# Recognizing MazF with an antibody Fv

The target is MazF from Leptotrichiaceae, a member of a family of bacterial toxins that cleave RNA. The binder is an antibody Fv, numbered sequentially along each chain. All structures and outcomes described here are computed by a model, and none has been measured.

Target sequence: MSYKKYEILLINYDPFVGTEITKTRPNIVISSDIYNKLSNQLIAAPITSVHRQWGTRIDIDTKKTKGQIALDQMRSISSVRIVKKLDTLKDEETKKKITETLEIIFE

Starting design: VH: QVQLVQSGAEVKKPGASVKVSCKASGYTSPIAFIHWVRQAPGQRLEWMGWIHLNSGATRYSQKFQDRVTITRDTSTTTAYMELSSLRSEDTAVYYCALELHLDDGTIRVIWGQGTMVTVSS VL: DIVMTQSPDSLAVSLGERATINCKSSQSLQIPGMNMNFLAWYQQKPGQPPNLLIYWASDRASGVPDRFSGSGSGTDFTLTISSLQAEDVAVYYCHQNNPSSQTFGGGTKVEIK

Predicted complex (target, then binder):
């Protein structure tokens, strides 16, 4: 029923309902399981193939994911925009980097 | 247990329309799609479009977008495909397929039995 | 639309031998930022609907024997049957399944030699 923190989802950025899905991008869920359960929206950050050496960018290199989490581009996303579930981030070191970077962003 | 049951075979004249139903039951995934795929005798599979069962979002093949409408009824978990302005080359088996994204990260695709649509004068 | 080209059109293989089917796409099927590709493989026996074998190019679907494996990335993909069994006689299709537009390959008929 609800989406989980650290799920990697394919998100449609185009207008909803009756329109073509023309622009989709992978995003990682950074909002908590409790928030996701109580809301029809998620806070998620896109995963990009464009590399930047910015403090808000976190590299992922796993079997299924090779790119950067762009925490500087995190957004509130309506759950109706979710197209596919791609993966779940399991690497604890990367999860820790995400948490630490979010703390810095919102200090 | 996940089941897909399609409506029965149809015979139509050129210029008519056909509406095929696909009832999906026994699934609980929040990410579920019904795809419509046809196969003319001796030919390859041909994707027509999909509908996201929870959101109602649709996508159509460019080839069929002017003639096909895919809808769903959330109360019965049934999807419908309507193809208008039928021609003899639309004679095919029409399948629905349920794509499910499960919590463990796996994907299941369950196919209906197919619905034969024959277009003849 | 993305054109999917399968080779060969038909293939005769002795029981217990390796069968190899190739699929090429006119555009990359890789998801940017992911090591995942919008590519699936289906088996279809006469008079039956297709049956999913492989998704994300290399992930075996539930209940599919481990003699079936998928490989490749970008534009070039391969389905391998490591030891052909009698029940593997079928037509095999690659399927590019980008949510925006989807296409099937022309199919490869696999027979026992």
């Amino acid at each position: 029923m609800s989406y989980k923190k650290y799920e990697i989802l394919l998100i449609n950025y185009d207008p909803f309902v009756g329109t073509e899905i023309t622009k989709t991008r992978p995003n990682i869920v950074i909002s908590s399981d409790i928030y996701n359960k109580l809301s029809n929206q998620l806070i998620a950050a896109p995963i990009t193939s464009v590399h930047r050496q910015w403090g808000t960018r976190i590299d992922i290199d796993t079997k299924k994911t090779k790119g950067q989490i762009a925490l500087d581009q995190m957004r509130s996303i309506s759950s109706v925009r979710i197209v596919k579930k791609l993966d779940t981030l399991k690497d604890e070191e990367t999860k820790k980097k995400i948490t630490e970077t979010l703390e810095i962003i919102f200090e | 247990q996940v089941q897909l049951v399609q409506s029965g075979a149809e015979v139509k004249k050129p210029g008519a329309s056909v509406k095929v139903s696909c009832k999906a039951s026994g699934y609980t995934s929040p990410i579920a799609f019904i795809h419509w795929v046809r196969q003319a005798p001796g030919q390859r599979l041909e994707w027509m479009g999909w509908i996201h069962l929870n959101s109602g979002a649709t996508r159509y093949s460019q080839k069929f977008q002017d003639r096909v409408t895919i809808t769903r009824d959330t109360s019965t978990t049934t999807a419908y495909m309507e193809l208008s302005s039928l021609r003899s080359e639309d004679t095919a088996v029409y399948y629905c397929a349920l794509e499910l994204h499960l919590d463990d990260g796996t994907i299941r695709v369950i196919w209906g039995q197919g619905t034969m649509v024959t277009v003849s004068s | 639309d993305i054109v999917m080209t399968q080779s060969p059109d038909s293939l005769a293989v002795s029981l217990g031998e390796r069968a190899t089917i190739n699929c090429k796409s006119s555009q990359s099927l890789q998801i940017p930022g992911m090591n995942m590709n919008f590519l699936a493989w289906y088996q279809q026996k006469p008079g039956q609907p297709p049956n999913l074998l492989i998704y994300w190019a290399s992930d075996r679907a539930s209940g599919v024997p481990d003699r079936f494996s998928g490989s490749g990335s970008g534009t070039d993909f391969t389905l391998t049957i490591s030891s052909l069994q009698a029940e593997d006689v079928a037509v095999y299709y690659c399927h590019q399944n980008n949510p925006s537009s989807q296409t099937f390959g022309g199919g490869t008929k696999v027979e026992i030699k």

The site is a surface of strands and loops where greasy side chains, including the target's Leu10, Val83 and Leu86, lie among lysines. In the starting design, the heavy-chain loops gather around target residues Ile82 to Lys85, while light-chain CDR-L1 runs along Thr62 to Lys66. Each mutant is made from the running best and compared with it.

## 1. Heavy-chain E99D

Predicted binding is far weaker with E99D. Heavy-chain Glu99, in CDR-H3, forms a salt bridge with the target's Lys84, and the mutant cannot be placed reliably on the target. Aspartate keeps the charge but is one methylene shorter, so it probably lacks the reach.

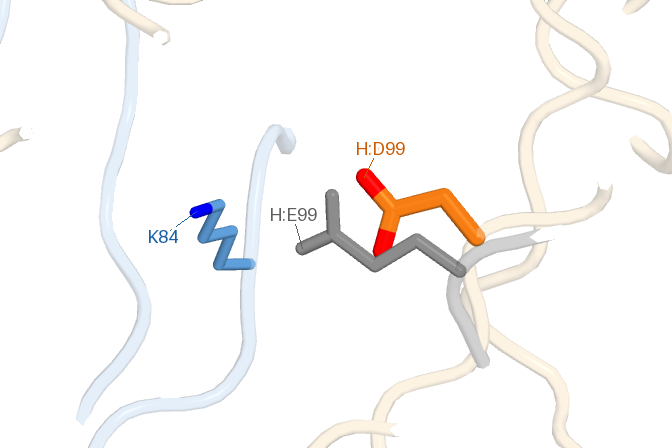
Heavy-chain E99D beside target Lys84, with the old side chain in gray, the new one in orange and the target's residues in blue. These views use one predicted model apiece and draw its polar contacts as dashes; the text follows the consensus of the predictions, so the two can differ.

## 2. Light-chain M34L

M34L is expected to hurt badly. Light-chain Met34, in CDR-L1, nestles among the target's Ile8, Pro26, Thr65 and Leu86, but with leucine the model finds no dependable binding arrangement. Both residues are hydrophobic, which suggests that this hollow suits a slender, flexible chain better than a shorter, branched one.

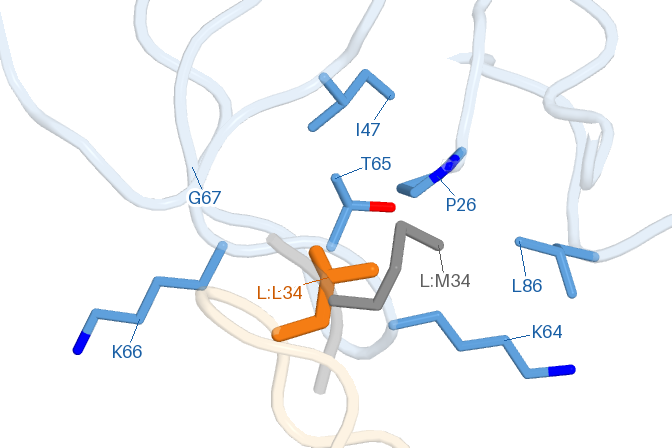
Light-chain M34L, laid onto the earlier design's pose, with target residues including Pro26, Thr65 and Leu86.

## 3. Heavy-chain E99Y

The E99Y mutant is much less likely to bind, by the model. Tyrosine puts a bulky, neutral ring in place of the carboxylate that pairs with target Lys84, and the complex becomes uncertain. Taken with the aspartate result, this suggests that the position needs both negative charge and the length of glutamate.

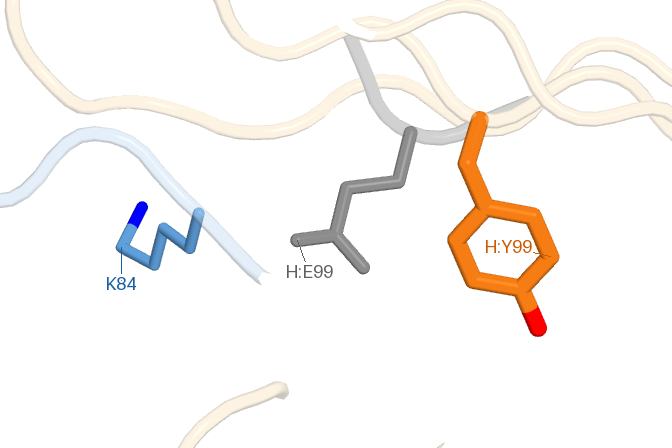
Heavy-chain E99Y with target Lys84.

## 4. Heavy-chain I31R

With I31R, predicted binding falls sharply. Heavy-chain Ile31, in CDR-H1, lies against the target's Tyr3, Ile82, Lys84 and Lys85, whereas the mutant has no well-defined placement. Arginine probably spoils a compact nonpolar fit while bringing positive charge toward the lysines.

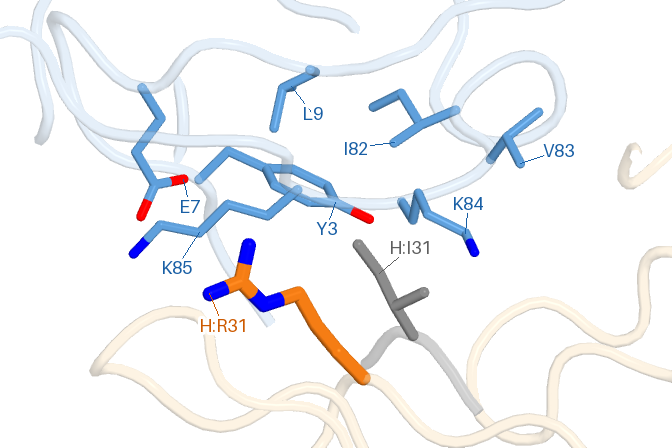
Heavy-chain I31R among target residues including Tyr3, Ile82, Lys84 and Lys85.

## 5. Heavy-chain T58I

T58I is expected to help, and the mutant becomes the running best. Heavy-chain Thr58, in CDR-H2, has no consistent contact with the target, and isoleucine only grazes the target's Gly18.

The larger changes lie elsewhere. Heavy-chain Phe33 now rests against target Lys84, and heavy-chain His52 hydrogen-bonds to the backbone of target Ile82. The benefit may therefore be indirect, arising from how the neighboring loops settle.

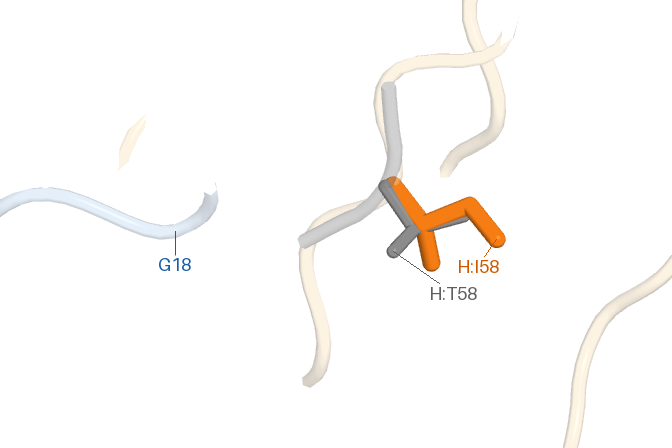
Heavy-chain T58I near target Gly18.

## 6. Heavy-chain I34M

By the model, I34M makes binding far less likely. Heavy-chain Ile34, in CDR-H1, makes no lasting contact with the target, yet the mutant cannot be docked with confidence. The contacts do not explain this. One possibility is that isoleucine supports the loop carrying heavy-chain Ile31 and Phe33 from beneath.

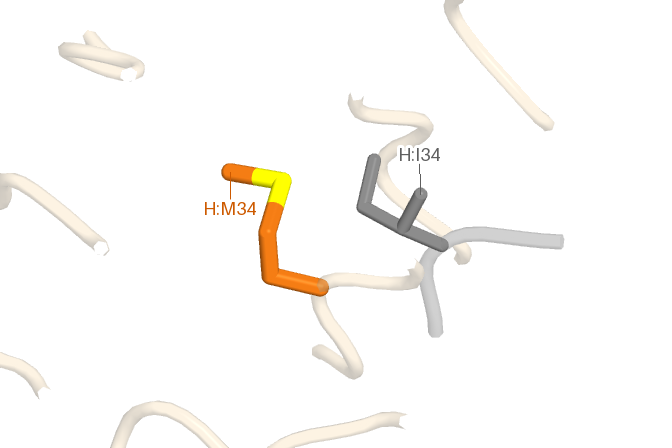
Heavy-chain I34M, with no target residue close enough to be drawn.

## 7. Heavy-chain H101W

Predicted binding is much weaker for H101W. Heavy-chain His101, in CDR-H3, leans on the target's Lys84 and hydrogen-bonds to the backbone of its Lys85. With tryptophan, no reliable complex emerges. The larger ring may be unable to fit this space while keeping the geometry of that hydrogen bond.

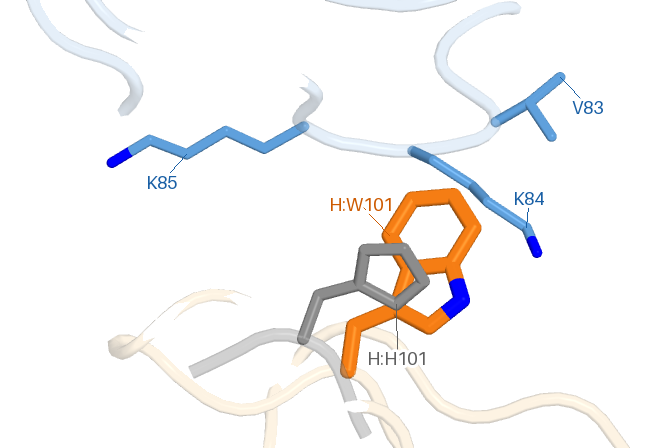
Heavy-chain H101W with target Val83, Lys84 and Lys85.

## 8. Light-chain N98R

N98R is expected to hurt severely. Light-chain Asn98, in CDR-L3, does not regularly touch the target, so no lost contact accounts for the mutant's uncertain placement. A long, charged side chain could disturb the loop that presents light-chain Pro99, though this is conjecture.

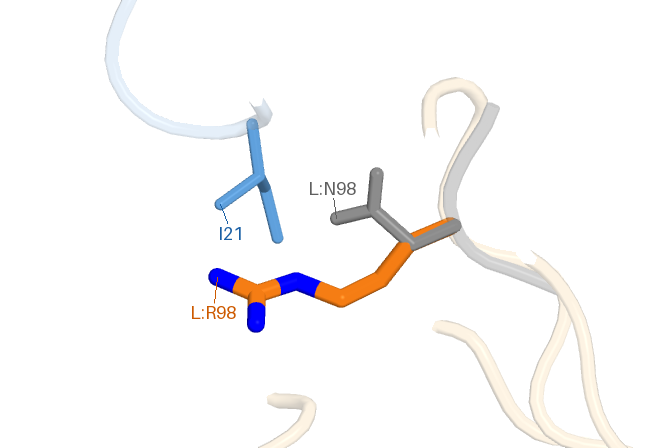
Light-chain N98R, laid onto the earlier design's pose, with target Ile21.

## 9. Heavy-chain A57M

Predicted binding is stronger with A57M, which joins T58I in the running best. Heavy-chain Ala57, in CDR-H2, touches target Phe16 in the starting design but has no stable contact once T58I is present. Methionine reaches the target's Ile21, in an adjoining loop. Its longer nonpolar chain plausibly covers greasy surface that alanine's methyl group leaves exposed.

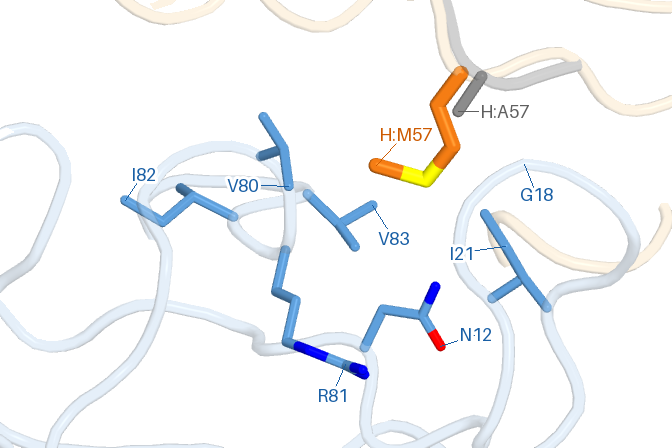
Heavy-chain A57M with target residues including Gly18, Ile21 and Val80.

## 10. Heavy-chain L102D

L102D leaves predicted binding about the same, and it is not kept. At this CDR-H3 position, leucine and aspartate alike only brush the target's Lys85, and the new charge forms no salt bridge. The backbone of heavy-chain Asp103 regains a hydrogen bond to Lys85 seen in the starting design, without evident benefit. A side chain so lightly engaged appears to matter little.

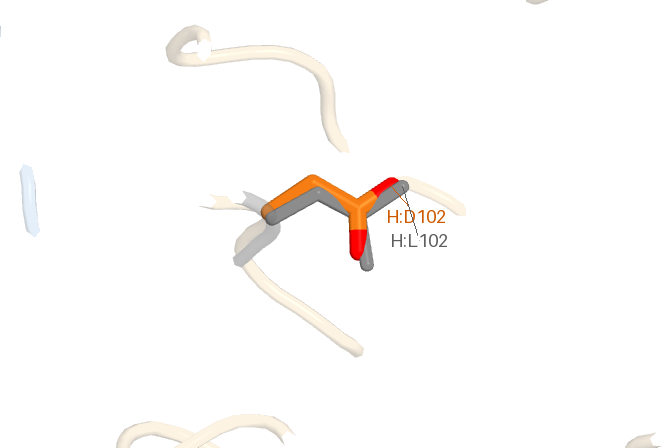
Heavy-chain L102D, with no target residue near enough to be drawn.

## 11. Light-chain M36L

The model rates the M36L mutant far less likely to bind. Light-chain Met36, in CDR-L1, fits against the target's Lys64 and Leu86, and with leucine the binding arrangement is no longer clear. As at light-chain position 34, methionine's length and flexibility seem to matter beyond its hydrophobicity.

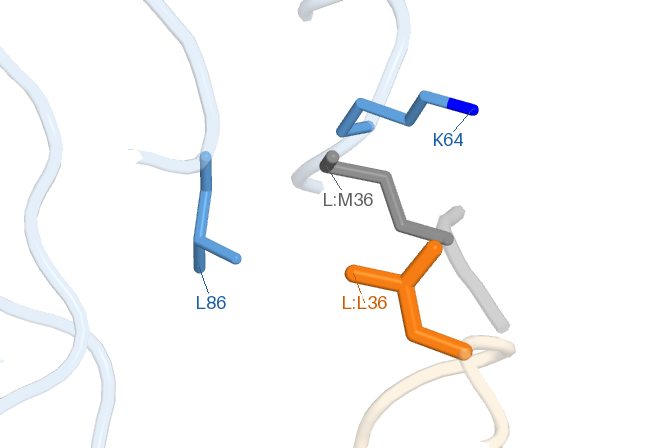
Light-chain M36L with target Lys64 and Leu86.

## 12. Light-chain P99W

P99W is expected to hurt, and the running best stands. Light-chain Pro99, in CDR-L3, sits against the target's Leu10, Val83 and Lys84. Tryptophan keeps Leu10 and Val83 and adds Asn12 and Thr24, but gives up Lys84.

The heavy-chain contacts change too. Heavy-chain Met57 picks up target Arg81, and the backbone of heavy-chain Asp103 hydrogen-bonds to target Lys85. However, heavy-chain Pro30 loses its backbone hydrogen bond to target Tyr3, and heavy-chain Trp50 parts from target Ile21. The big ring seems to shift the whole fit, at a cost its new contacts do not repay.

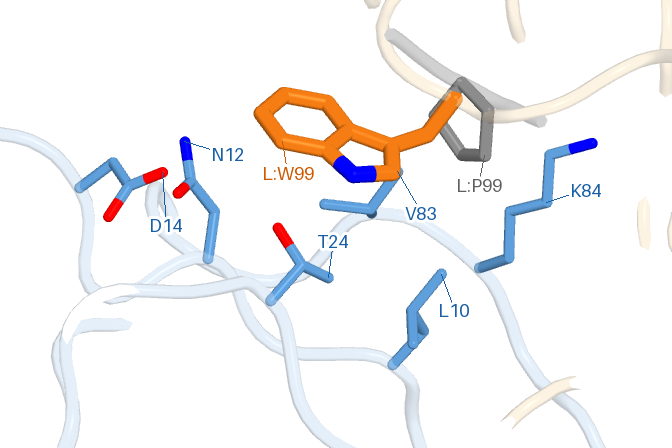
Light-chain P99W with target residues including Leu10, Asn12, Thr24, Val83 and Lys84.

## 13. Heavy-chain D103S

Predicted binding is essentially unchanged by D103S, which is set aside. Heavy-chain Asp103, in CDR-H3, skims the target's Met1 and Lys85, while serine skims only Lys85. The carboxylate forms no salt bridge, which may be why removing it costs so little.

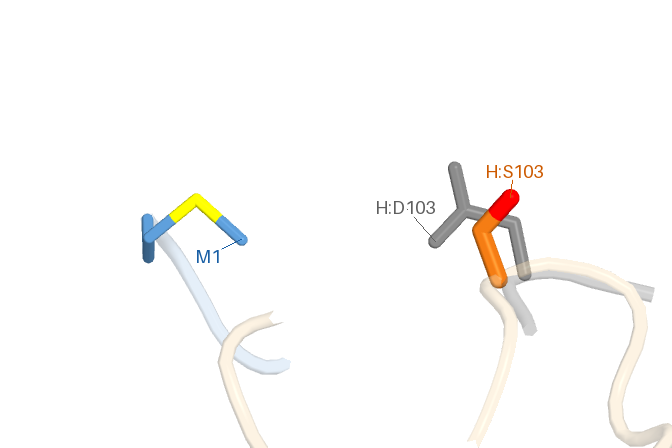
Heavy-chain D103S near target Met1.

## 14. Light-chain N97R

N97R weakens predicted binding greatly. Light-chain Asn97, in CDR-L3, lies just within reach of the target's Lys84, and the mutant yields no trustworthy complex. Arginine may crowd or repel this lysine, which is also the partner of heavy-chain Glu99.

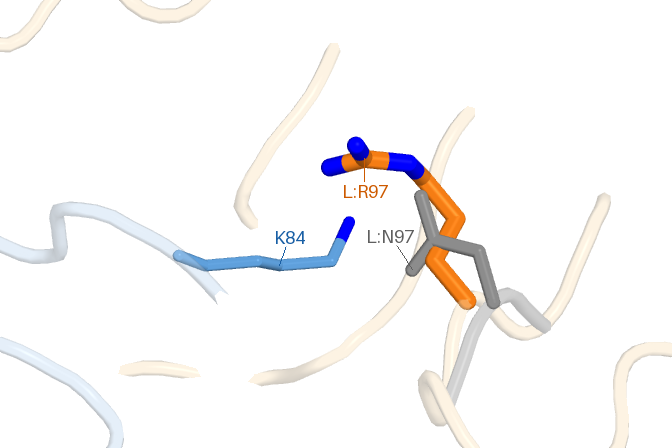
Light-chain N97R, laid onto the earlier design's pose, with target Lys84.

## 15. Heavy-chain T28S

The T28S mutant is about as likely to bind as the running best, by the model, and is not carried forward. Heavy-chain Thr28, in CDR-H1, makes glancing contact with the target's Met1, which serine loses. That touch at the edge of the site apparently contributes little.

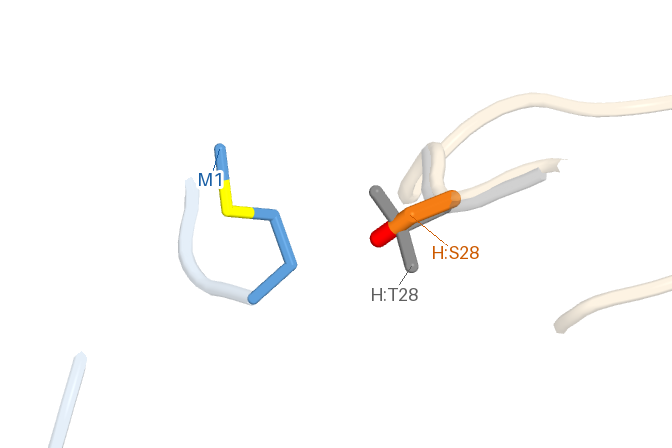
Heavy-chain T28S near target Met1.

## 16. Heavy-chain D103Q

D103Q is expected neither to help nor to hurt, so heavy-chain Asp103 stays. Glutamine has the same faint contacts with the target's Met1 and Lys85 as aspartate. Together with the serine mutant, it suggests that this position tolerates polar side chains of different lengths and needs no charge.

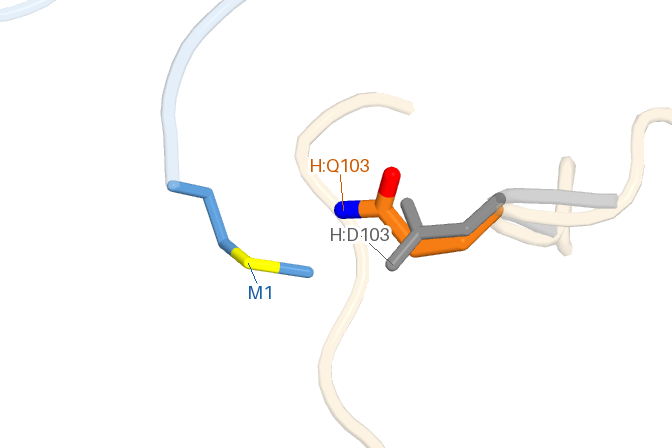
Heavy-chain D103Q near target Met1.

## 17. Heavy-chain G105D

G105D strengthens predicted binding and enters the running best. Heavy-chain Gly105, in CDR-H3, scarcely meets the target's Lys85. Aspartate forms salt bridges with the target's Lys85 and Lys90 and a hydrogen bond to its Thr88. It also presses against target Asp87, a like charge, but the lysines presumably outweigh that repulsion.

Elsewhere, the backbone of heavy-chain Asp103 hydrogen-bonds to target Lys85, and light-chain Phe38 comes to rest on target Lys84. The contrast with L102D suggests that an added acid helps when it is placed to pair with the lysines.

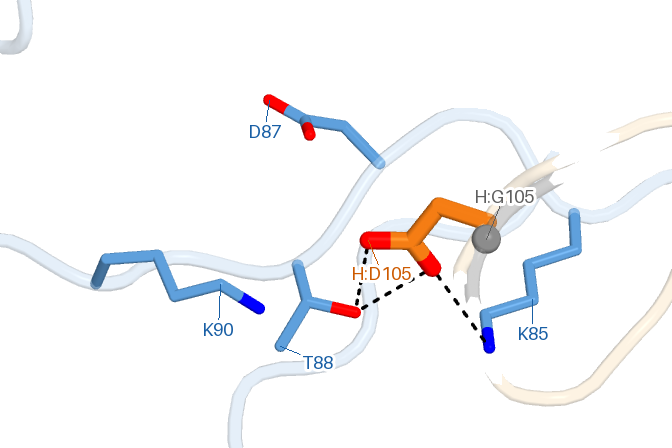
Heavy-chain G105D with target Lys85, Asp87, Thr88 and Lys90.

## What the target wants from a binder

The best design overall carries heavy-chain A57M + T58I + G105D. Its predicted binding is far stronger than that of the starting design, and its interface is modelled with confidence.

Final design: VH: QVQLVQSGAEVKKPGASVKVSCKASGYTSPIAFIHWVRQAPGQRLEWMGWIHLNSGMIRYSQKFQDRVTITRDTSTTTAYMELSSLRSEDTAVYYCALELHLDDDTIRVIWGQGTMVTVSS VL: DIVMTQSPDSLAVSLGERATINCKSSQSLQIPGMNMNFLAWYQQKPGQPPNLLIYWASDRASGVPDRFSGSGSGTDFTLTISSLQAEDVAVYYCHQNNPSSQTFGGGTKVEIK

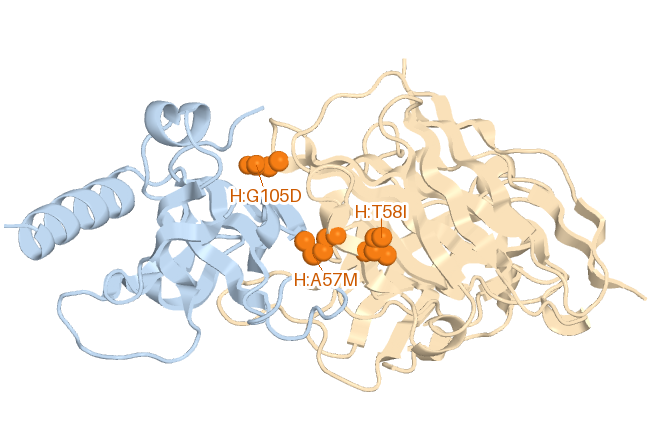
The whole final complex, with the target in pale blue, the binder in pale orange and the side chains that differ from the start as orange spheres.

The predictions favor a close fit around the target's Val83 to Leu86, with acids that reach its lysines. Heavy-chain Glu99 pairs with target Lys84, and heavy-chain Asp105 with target Lys85 and Lys90. Compact side chains complete this region: nonpolar heavy-chain Ile31 and light-chain Pro99, and heavy-chain His101 with its hydrogen bond to the target backbone.

On the greasy patches, the model prefers flexible methionines, at light-chain positions 34 and 36 around target Leu86 and at heavy-chain position 57 against target Ile21. It also favors isoleucine at heavy-chain positions 34 and 58, perhaps for loop support. Heavy-chain positions 28, 102 and 103 tolerate the substitutions tried.

The predictions argue against arginine at heavy-chain position 31 or light-chain positions 97 and 98, and against large rings at heavy-chain positions 99 and 101 or light-chain position 99. They also warn against seemingly conservative swaps in the center of the site, such as glutamate to aspartate or methionine to leucine, where reach and shape appear to count as much as chemical class.